# Side-chain swaps in a minibinder for bacterial glutaredoxin

The target is a bacterial glutaredoxin: MSDVKERIEKILEEHKAVLFMKGTPSFPQCGFSMRASAILQELGADYFAVDVLEDPEIREGIKVFGNWPTIPQLYVNKELLGGSDILMEMFETGELKAALEA

The starting binder is: NHIRELVNAMDRQEALEIVKEDPEAEGLFLKTLNSLNEEEQDKFIYLFMKIYNLLEDEPGFKKVDVVKEAIARLEAIKAQ

Predicted starting complex, target first:
């Protein structure tokens, strides 16, 4: 269990922006994950995607780590920005672009 | 918007797969869809998927109750 926290922390150390999602950016498996990855693609963001369907320990662990009950979750500079709905709002206001560039 | 159209189509497919496992949920879901215009259908499906996404890993919920809650939320929006 603490092993999965360490694995998540390592991913966040290695990448400025990390999207935990169902599926991949090329083949999203949930509409909420599709929206999140599409928003990041529209911004031309450089991000690392983690397919939680391939890793049940990370799927459960990320909900505890972020204290956030749903997938997707976007982390920037090791901080959770939010899930699909928050990302759409931040995208529409320009706040997401600013956060990705900070 | 093309992103919204793709997401709506995926949500519809996903919702139908979810409710197939529970005949009571499927029946109510389809009856509800058949009573709605296209815009209302998209919103109903979005509400269903939002509630389901919150609850899918929690024990003890029934899929028919997610359908009922989505109906209630849609009706509340329409009454405003």
């Amino acid at each position: 269990m603490s092993d999965v926290k360490e694995r998540i922390e390592k991913i966040l150390e290695e990448h400025k922006a990390v999207l935990f999602m169902k599926g991949t950016p090329s083949f999203p498996q949930c509409g909420f994950s599709m929206r999140a990855s599409a928003i990041l693609q529209e911004l031309g963001a450089d991000y690392f995607a983690v397919d939680v369907l391939e890793d049940p320990e990370i799927r459960e662990g990320i909900k505890v780590f972020g204290n956030w009950p749903t997938i997707p979750q976007l982390y920037v500079n090791k901080e959770l920005l939010g899930g699909s709905d928050i990302l759409m709002e931040m995208f529409e206001t320009g706040e997401l672009k600013a956060a990705l560039e900070a | 918007n093309h992103i919204r159209e793709l997401v709506n189509a995926m949500d519809r497919q996903e919702a139908l797969e979810i409710v197939k496992e529970d005949p009571e949920a499927e029946g109510l879901f389809l009856k509800t869809l058949n009573s709605l215009n296209e815009e209302e259908q998209d919103k109903f499906i979005y509400l269903f998927m939002k509630i389901y996404n919150l609850l899918e890993d929690e024990p003890g919920f029934k899929k028919v109750d997610v359908v009922k809650e989505a109906i209630a939320r849609l009706e509340a929006i329409k009454a405003q």

Every structure and outcome here comes from computational prediction, with no assay behind it.

## M10Y and N53E

The binder is changed by M10Y and N53E, with no net effect on predicted binding. In helix 1, Tyr10 keeps methionine's contacts with target Cys30, Gly31 and Met34, reaches Gln29 and hydrogen-bonds to the Pro28 backbone. In helix 3, Glu53 stays against target Phe32 but trades Thr70 for a salt bridge with Lys22. Gains and losses may cancel, and the starting design remains the current lead.

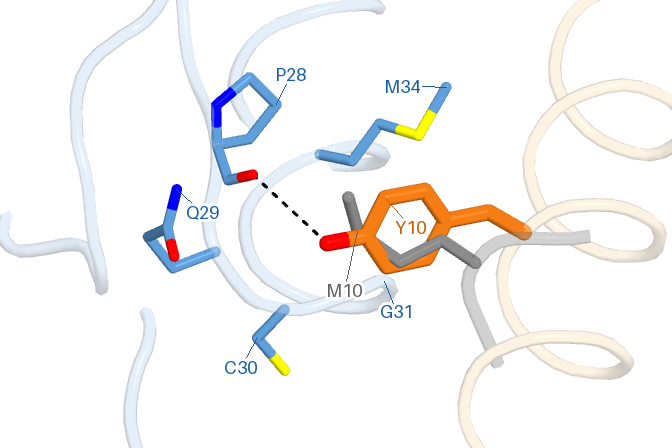
M10Y, old side chain in gray and new in orange, with target Pro28, Gln29, Cys30, Gly31 and Met34 in blue. In every panel, a dashed line is a polar contact in that particular model; the description keeps to bonds found in a majority of the models.

## V7Q and E21G

Once V7Q and E21G are adopted, the binder is predicted to bind far more tightly. Gln7 lies against target Gly31 and Arg35 as valine did, while contact with Met34 passes to binder Leu6. Loop position 21 has no lasting target contact before or after. A polar amide plausibly suits Arg35, but neither swap is isolated. This variant becomes the current lead.

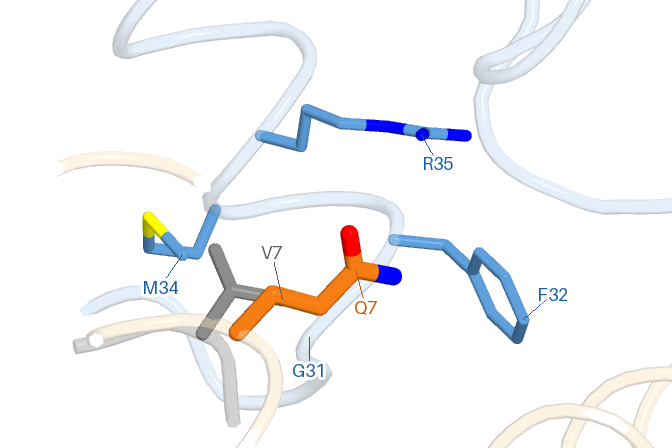
V7Q with target Gly31, Phe32, Met34 and Arg35.

## E14F and D57Q

Consider E14F with D57Q: the pair hurts predicted binding. Phe14 touches target Gln29 and Cys30 but cannot make glutamate's hydrogen bond to the Gly31 backbone. Neutral Gln57 gives up the loop's salt bridges to target Arg59 and Lys63. Binder Met10 also leaves Cys30, and Met49 leaves Phe32. The lead is unchanged.

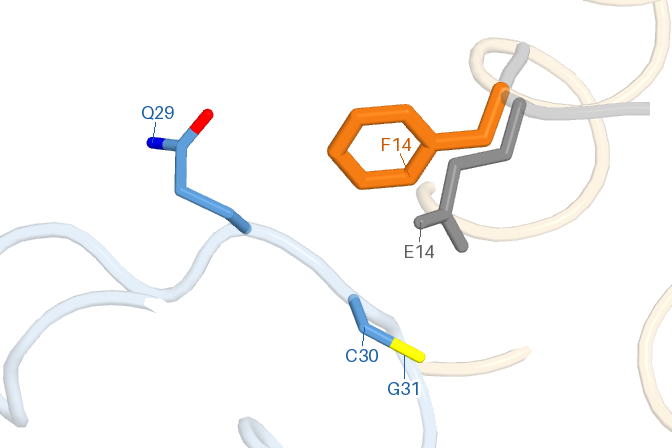
E14F with target Gln29, Cys30 and Gly31.

## I3Q and D57N

The variant with I3Q and D57N is classed as strongly affinity-reducing in the model. In the current lead, Ile3 rests against target Arg35 and Ala38, and Asp57 pairs with Arg59 and Lys63. The swaps remove a hydrophobic side chain and a charge, but the complex is too uncertain for new contacts to be read. Neither is kept.

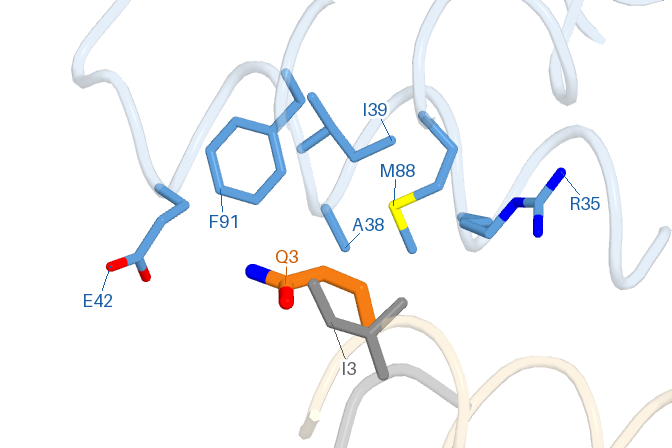
I3Q with target residues including Arg35, Ala38 and Ile39.

## D11L and N53Q

With D11L and N53Q, predicted affinity increases. Asp11 only grazed target Gly31, whereas Leu11 settles against Gly31 and Phe32, plausibly a better match for that nonpolar surface. Gln53 retains asparagine's contacts with target Phe32 and Thr70 and its hydrogen bond to the Ile71 backbone, though not the one to Lys22. The swaps go forward together in the current lead.

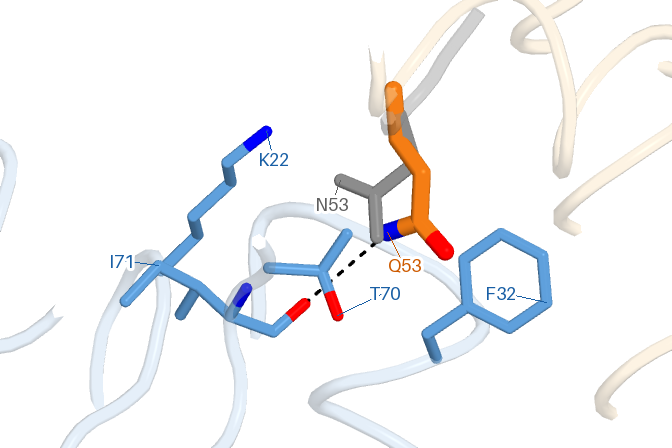
N53Q with target Lys22, Phe32, Thr70 and Ile71.

## Q7I and E56H

The binder is changed by Q7I and E56H, and a large impairment of predicted binding follows. Ile7 reaches target Met34 but lacks the hydrogen bond that the lead's Gln7 makes to Arg35. His56 abandons glutamate's salt bridges with target Lys22 and Arg59. Binder Ile3 also loses its hold on Arg35, Ala38 and Ile39. The lead stands.

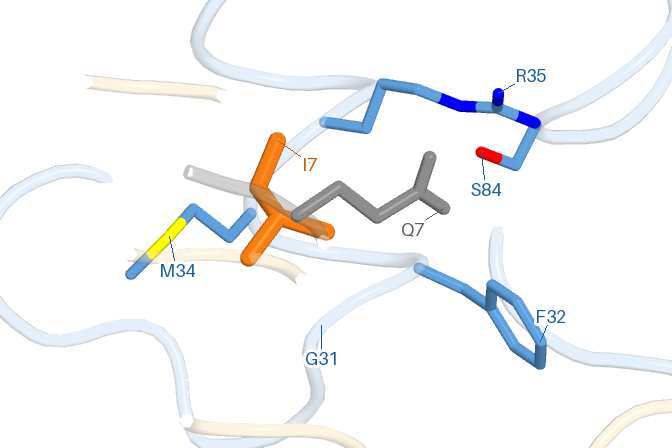
Q7I with target Gly31, Phe32, Met34, Arg35 and Ser84.

## R4H and L11A

Once R4H and L11A are adopted, the modelled binder holds the target far more loosely. Arg4 in helix 1 touched target Met88 and formed a salt bridge with Glu92, despite sitting near the like-charged Arg35. Neither His4 nor Ala11 keeps a stable contact, perhaps because both are shorter than the residues they replace. Both are dropped.

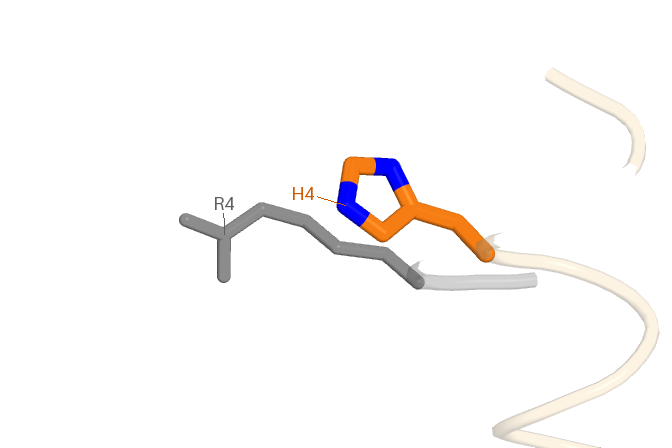
R4H, with the old binder overlaid on the new pose and no target residue near enough to draw.

## Q7E and E14N

Take Q7E with E14N: predicted binding hardly changes. Glu7 replaces the hydrogen bond to target Arg35 with a salt bridge but leaves Gly31. Asn14 leaves target Cys30 and hydrogen-bonds to the Gln29 and Gly31 backbone. Elsewhere, binder Met10 gains Pro28, while Gln53 loses its bond to Ile71. These polar alternatives seem tolerated together, but the current lead stays.

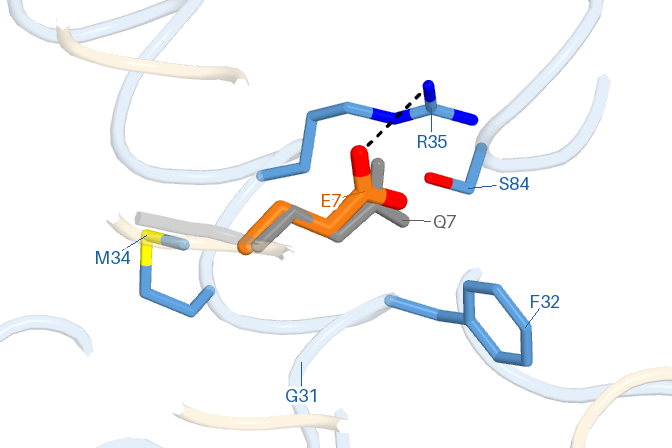
Q7E with target Gly31, Phe32, Met34, Arg35 and Ser84.

## Q53L and L54T

The variant with Q53L and L54T is classed as affinity-reducing in the model. Leu53 still meets target Phe32 but loses Thr70, and its side chain cannot hydrogen-bond to the Ile71 backbone. Leu54 covered target Pro69 and Thr70, whereas the smaller threonine only brushes Thr70. Helix 3 apparently loses its grip on this loop, and the variant is set aside.

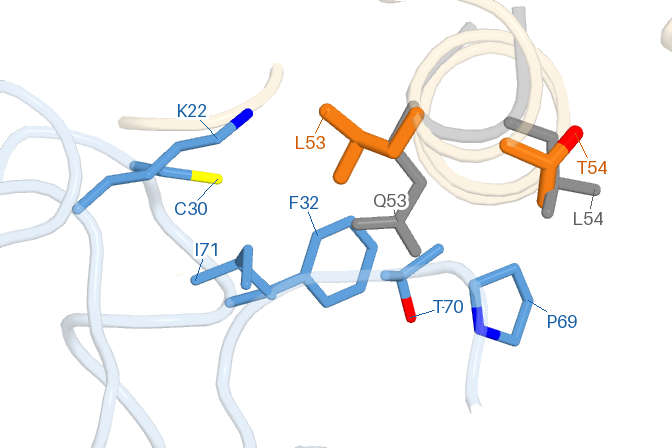
Q53L and L54T with target residues including Phe32, Pro69, Thr70 and Ile71.

## L6P and Y46F

With L6P and Y46F, predicted affinity falls sharply. The binder takes a different pose, losing the contact of Leu6 with target Met34 and those of Tyr46 with Phe32 and Asp85. Proline may distort helix 1, while phenylalanine lacks the hydroxyl that hydrogen-bonded to Asp85. Either could contribute, and neither is kept.

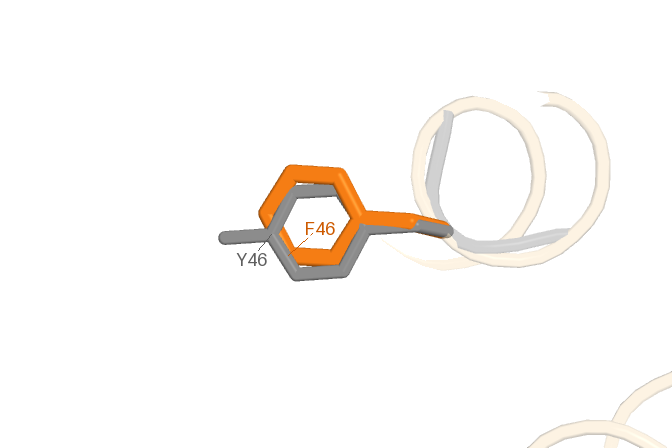
Y46F, with the old binder overlaid on the new pose and no target residue within drawing range.

## R4A and L11K

The binder is changed by R4A and L11K, and predicted binding is heavily impaired. The pose shifts, leaving neither position in lasting contact. Alanine cannot form arginine's salt bridge with target Glu92, and lysine brings a charge to the position that covered Gly31 and Phe32, probably a poor match. The current lead is retained.

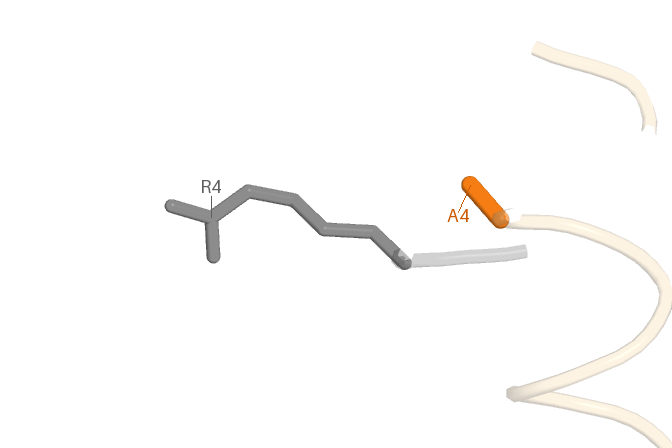
R4A, with the old binder overlaid on the new pose and no target residue close enough to show.

## I3V and D57G

Once I3V and D57G are adopted, the binder is expected to bind more loosely. Val3, one carbon smaller than isoleucine, keeps target Arg35 and Ala38 but no longer reaches Ile39. Gly57 has no side chain to pair with target Arg59 and Lys63. Lost packing and lost charge may both matter, and the lead is unchanged.

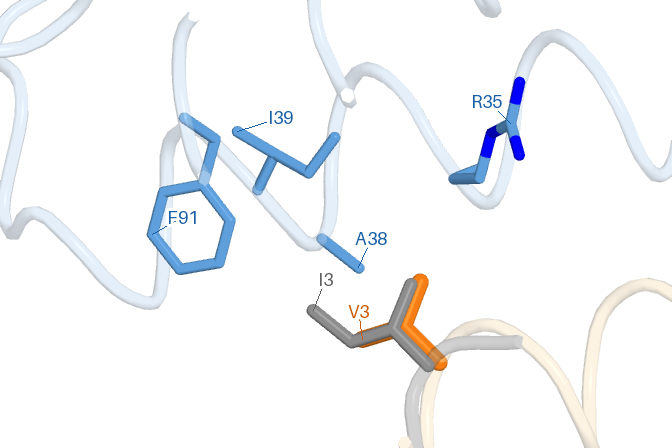
I3V with target Arg35, Ala38, Ile39 and Phe91.

## Y46R and E56F

Consider Y46R with E56F: the pair badly hurts predicted binding. Arg46 gives up tyrosine's contacts with target Phe32 and Asp85 and sits near Arg35, where repulsion is likely. Phe56 cannot form salt bridges with target Lys22 and Arg59, and neighbouring binder Asp57 loses Arg59 too. Neither swap goes forward.

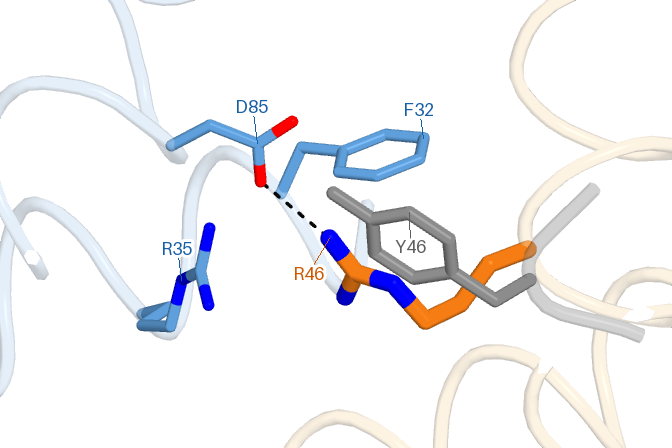
Y46R with target Phe32, Arg35 and Asp85.

## R4V and E56N

The variant with R4V and E56N is classed as affinity-reducing in the model. Val4 removes the like-charge encounter with target Arg35, but also forfeits the Glu92 salt bridge and only skims Met88. Asn56 is polar yet uncharged, so the bridges to target Lys22 and Arg59 disappear, as does that from binder Asp57 to Arg59. The lead stands.

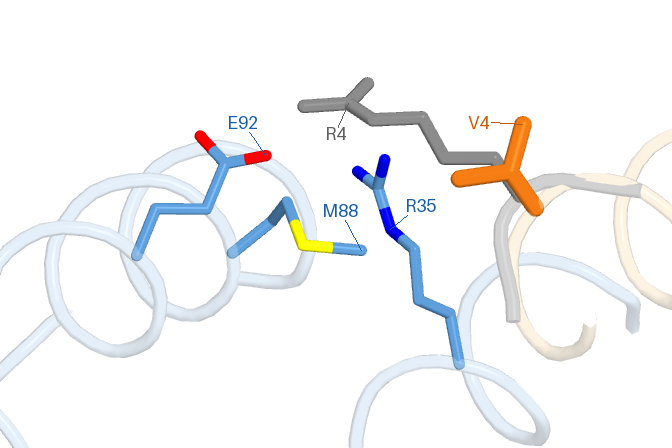
R4V with target Arg35, Met88 and Glu92.

## I3V and Q7N

With I3V and Q7N, predicted affinity drops steeply. Val3 now touches target Met88 instead of Arg35, Ala38 and Ile39. Asn7 stays against Arg35 but loses the hydrogen bond to it and the contact with Gly31. Each swap preserves chemistry while shortening the side chain, suggesting that reach matters along helix 1. Both are discarded.

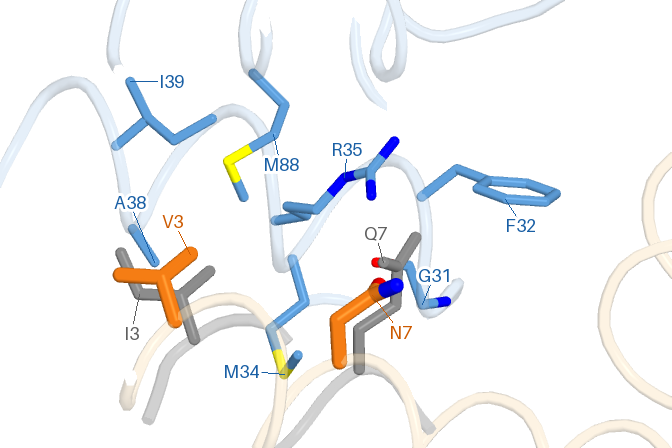
I3V and Q7N with target residues including Gly31, Arg35, Ala38, Ile39 and Met88.

## M10L and Y46Q

The binder is changed by M10L and Y46Q, and predicted binding suffers greatly. Leu10 preserves methionine's contacts with target Cys30, Gly31 and Met34, whereas Gln46 scarcely meets Phe32 and loses the hydrogen bond to Asp85. That points toward position 46 without isolating it, and binder Ile3 and Gln53 also lose Ile39 and Ile71, respectively. The current lead stays.

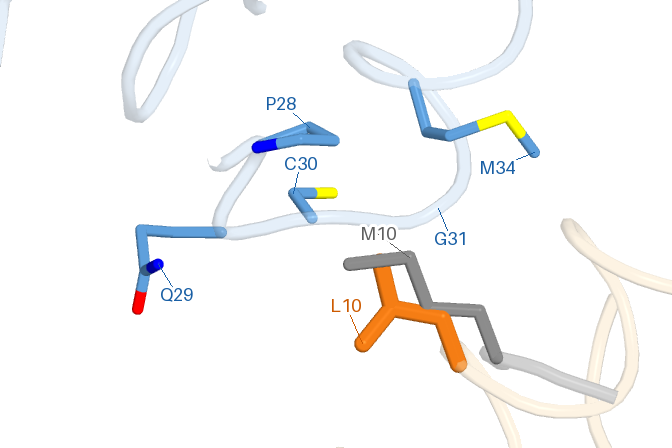
M10L with target Pro28, Gln29, Cys30, Gly31 and Met34.

## R4V and L11T

Once R4V and L11T are adopted, the binder is predicted to bind more loosely. Val4 again loses target Glu92 and makes only marginal contact with Met88. Thr11 keeps target Gly31 but not Phe32, consistent with that ring preferring a longer nonpolar partner. The variant is not kept.

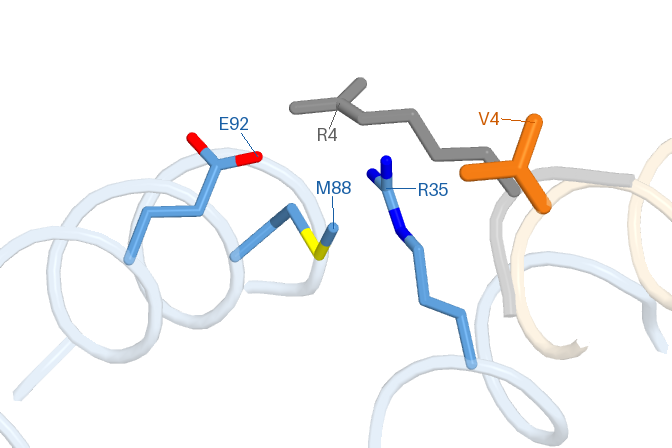
R4V with target Arg35, Met88 and Glu92.

## L6D and Q53G

Take L6D with Q53G: the pair severely hurts predicted binding. No reliable complex emerges, so any explanation rests on the old contacts. Aspartate puts a charge where leucine met target Met34. Glycine removes the side chain that engaged target Phe32, Thr70 and Ile71, and may destabilize helix 3. The lead is unchanged.

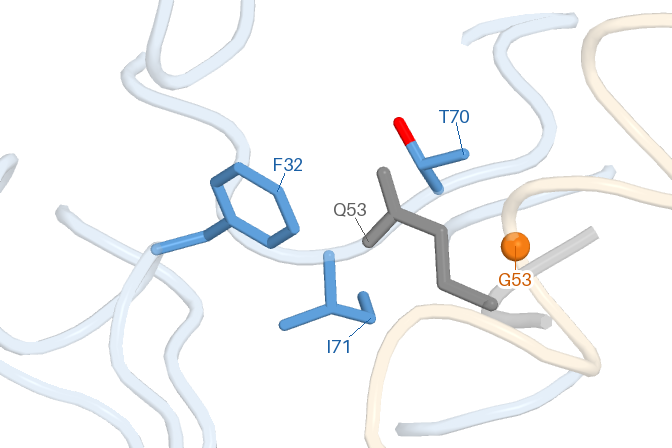
Q53G with target Phe32, Thr70 and Ile71.

## What the predictions favor

The best design carries V7Q, D11L, E21G and N53Q. It has a confidently modelled interface and is predicted to bind far better than the start.

Its sequence is: NHIRELQNAMLRQEALEIVKGDPEAEGLFLKTLNSLNEEEQDKFIYLFMKIYQLLEDEPGFKKVDVVKEAIARLEAIKAQ

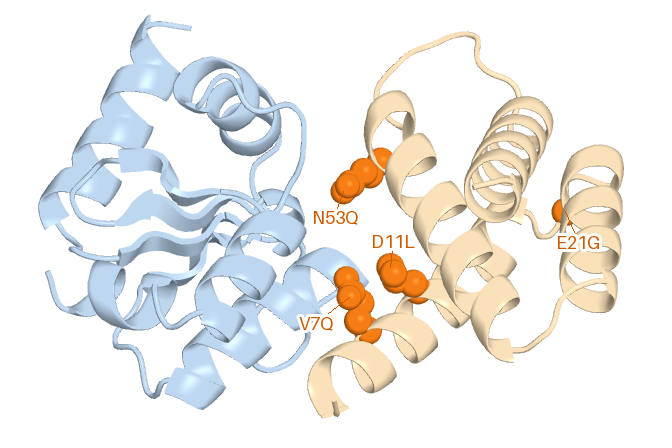
The final complex, with the target pale blue, the binder pale orange and side chains that differ from the start as orange spheres.

Because swaps came in pairs, preferences at single positions are inferences. The predictions favor covering target Phe32 from both helices, with binder Leu11 from helix 1 and Tyr46, Met49, Lys50 and Gln53 from helix 3. Hydrophobic side chains also suit binder position 3 against Ala38 and Ile39, positions 6 and 10 against Met34, and position 54 against Pro69 and Thr70.

Polar groups are favored where the target offers a partner: glutamine or possibly glutamate at binder position 7 for Arg35, a hydrogen-bonding side chain at 14 for the backbone around Gly31, glutamine at 53 for the Ile71 backbone, and tyrosine at 46 for Asp85. Charges should be complementary, with binder Arg4 facing Glu92, Lys50 facing Asp85, and acids at 56 and 57 facing Lys22, Arg59 and Lys63.

The predictions argue against neutralizing those acids, replacing Arg4 or Tyr46, shortening the side chains at 3 and 11, charging the hydrophobic positions, or putting proline or glycine into the contact helices.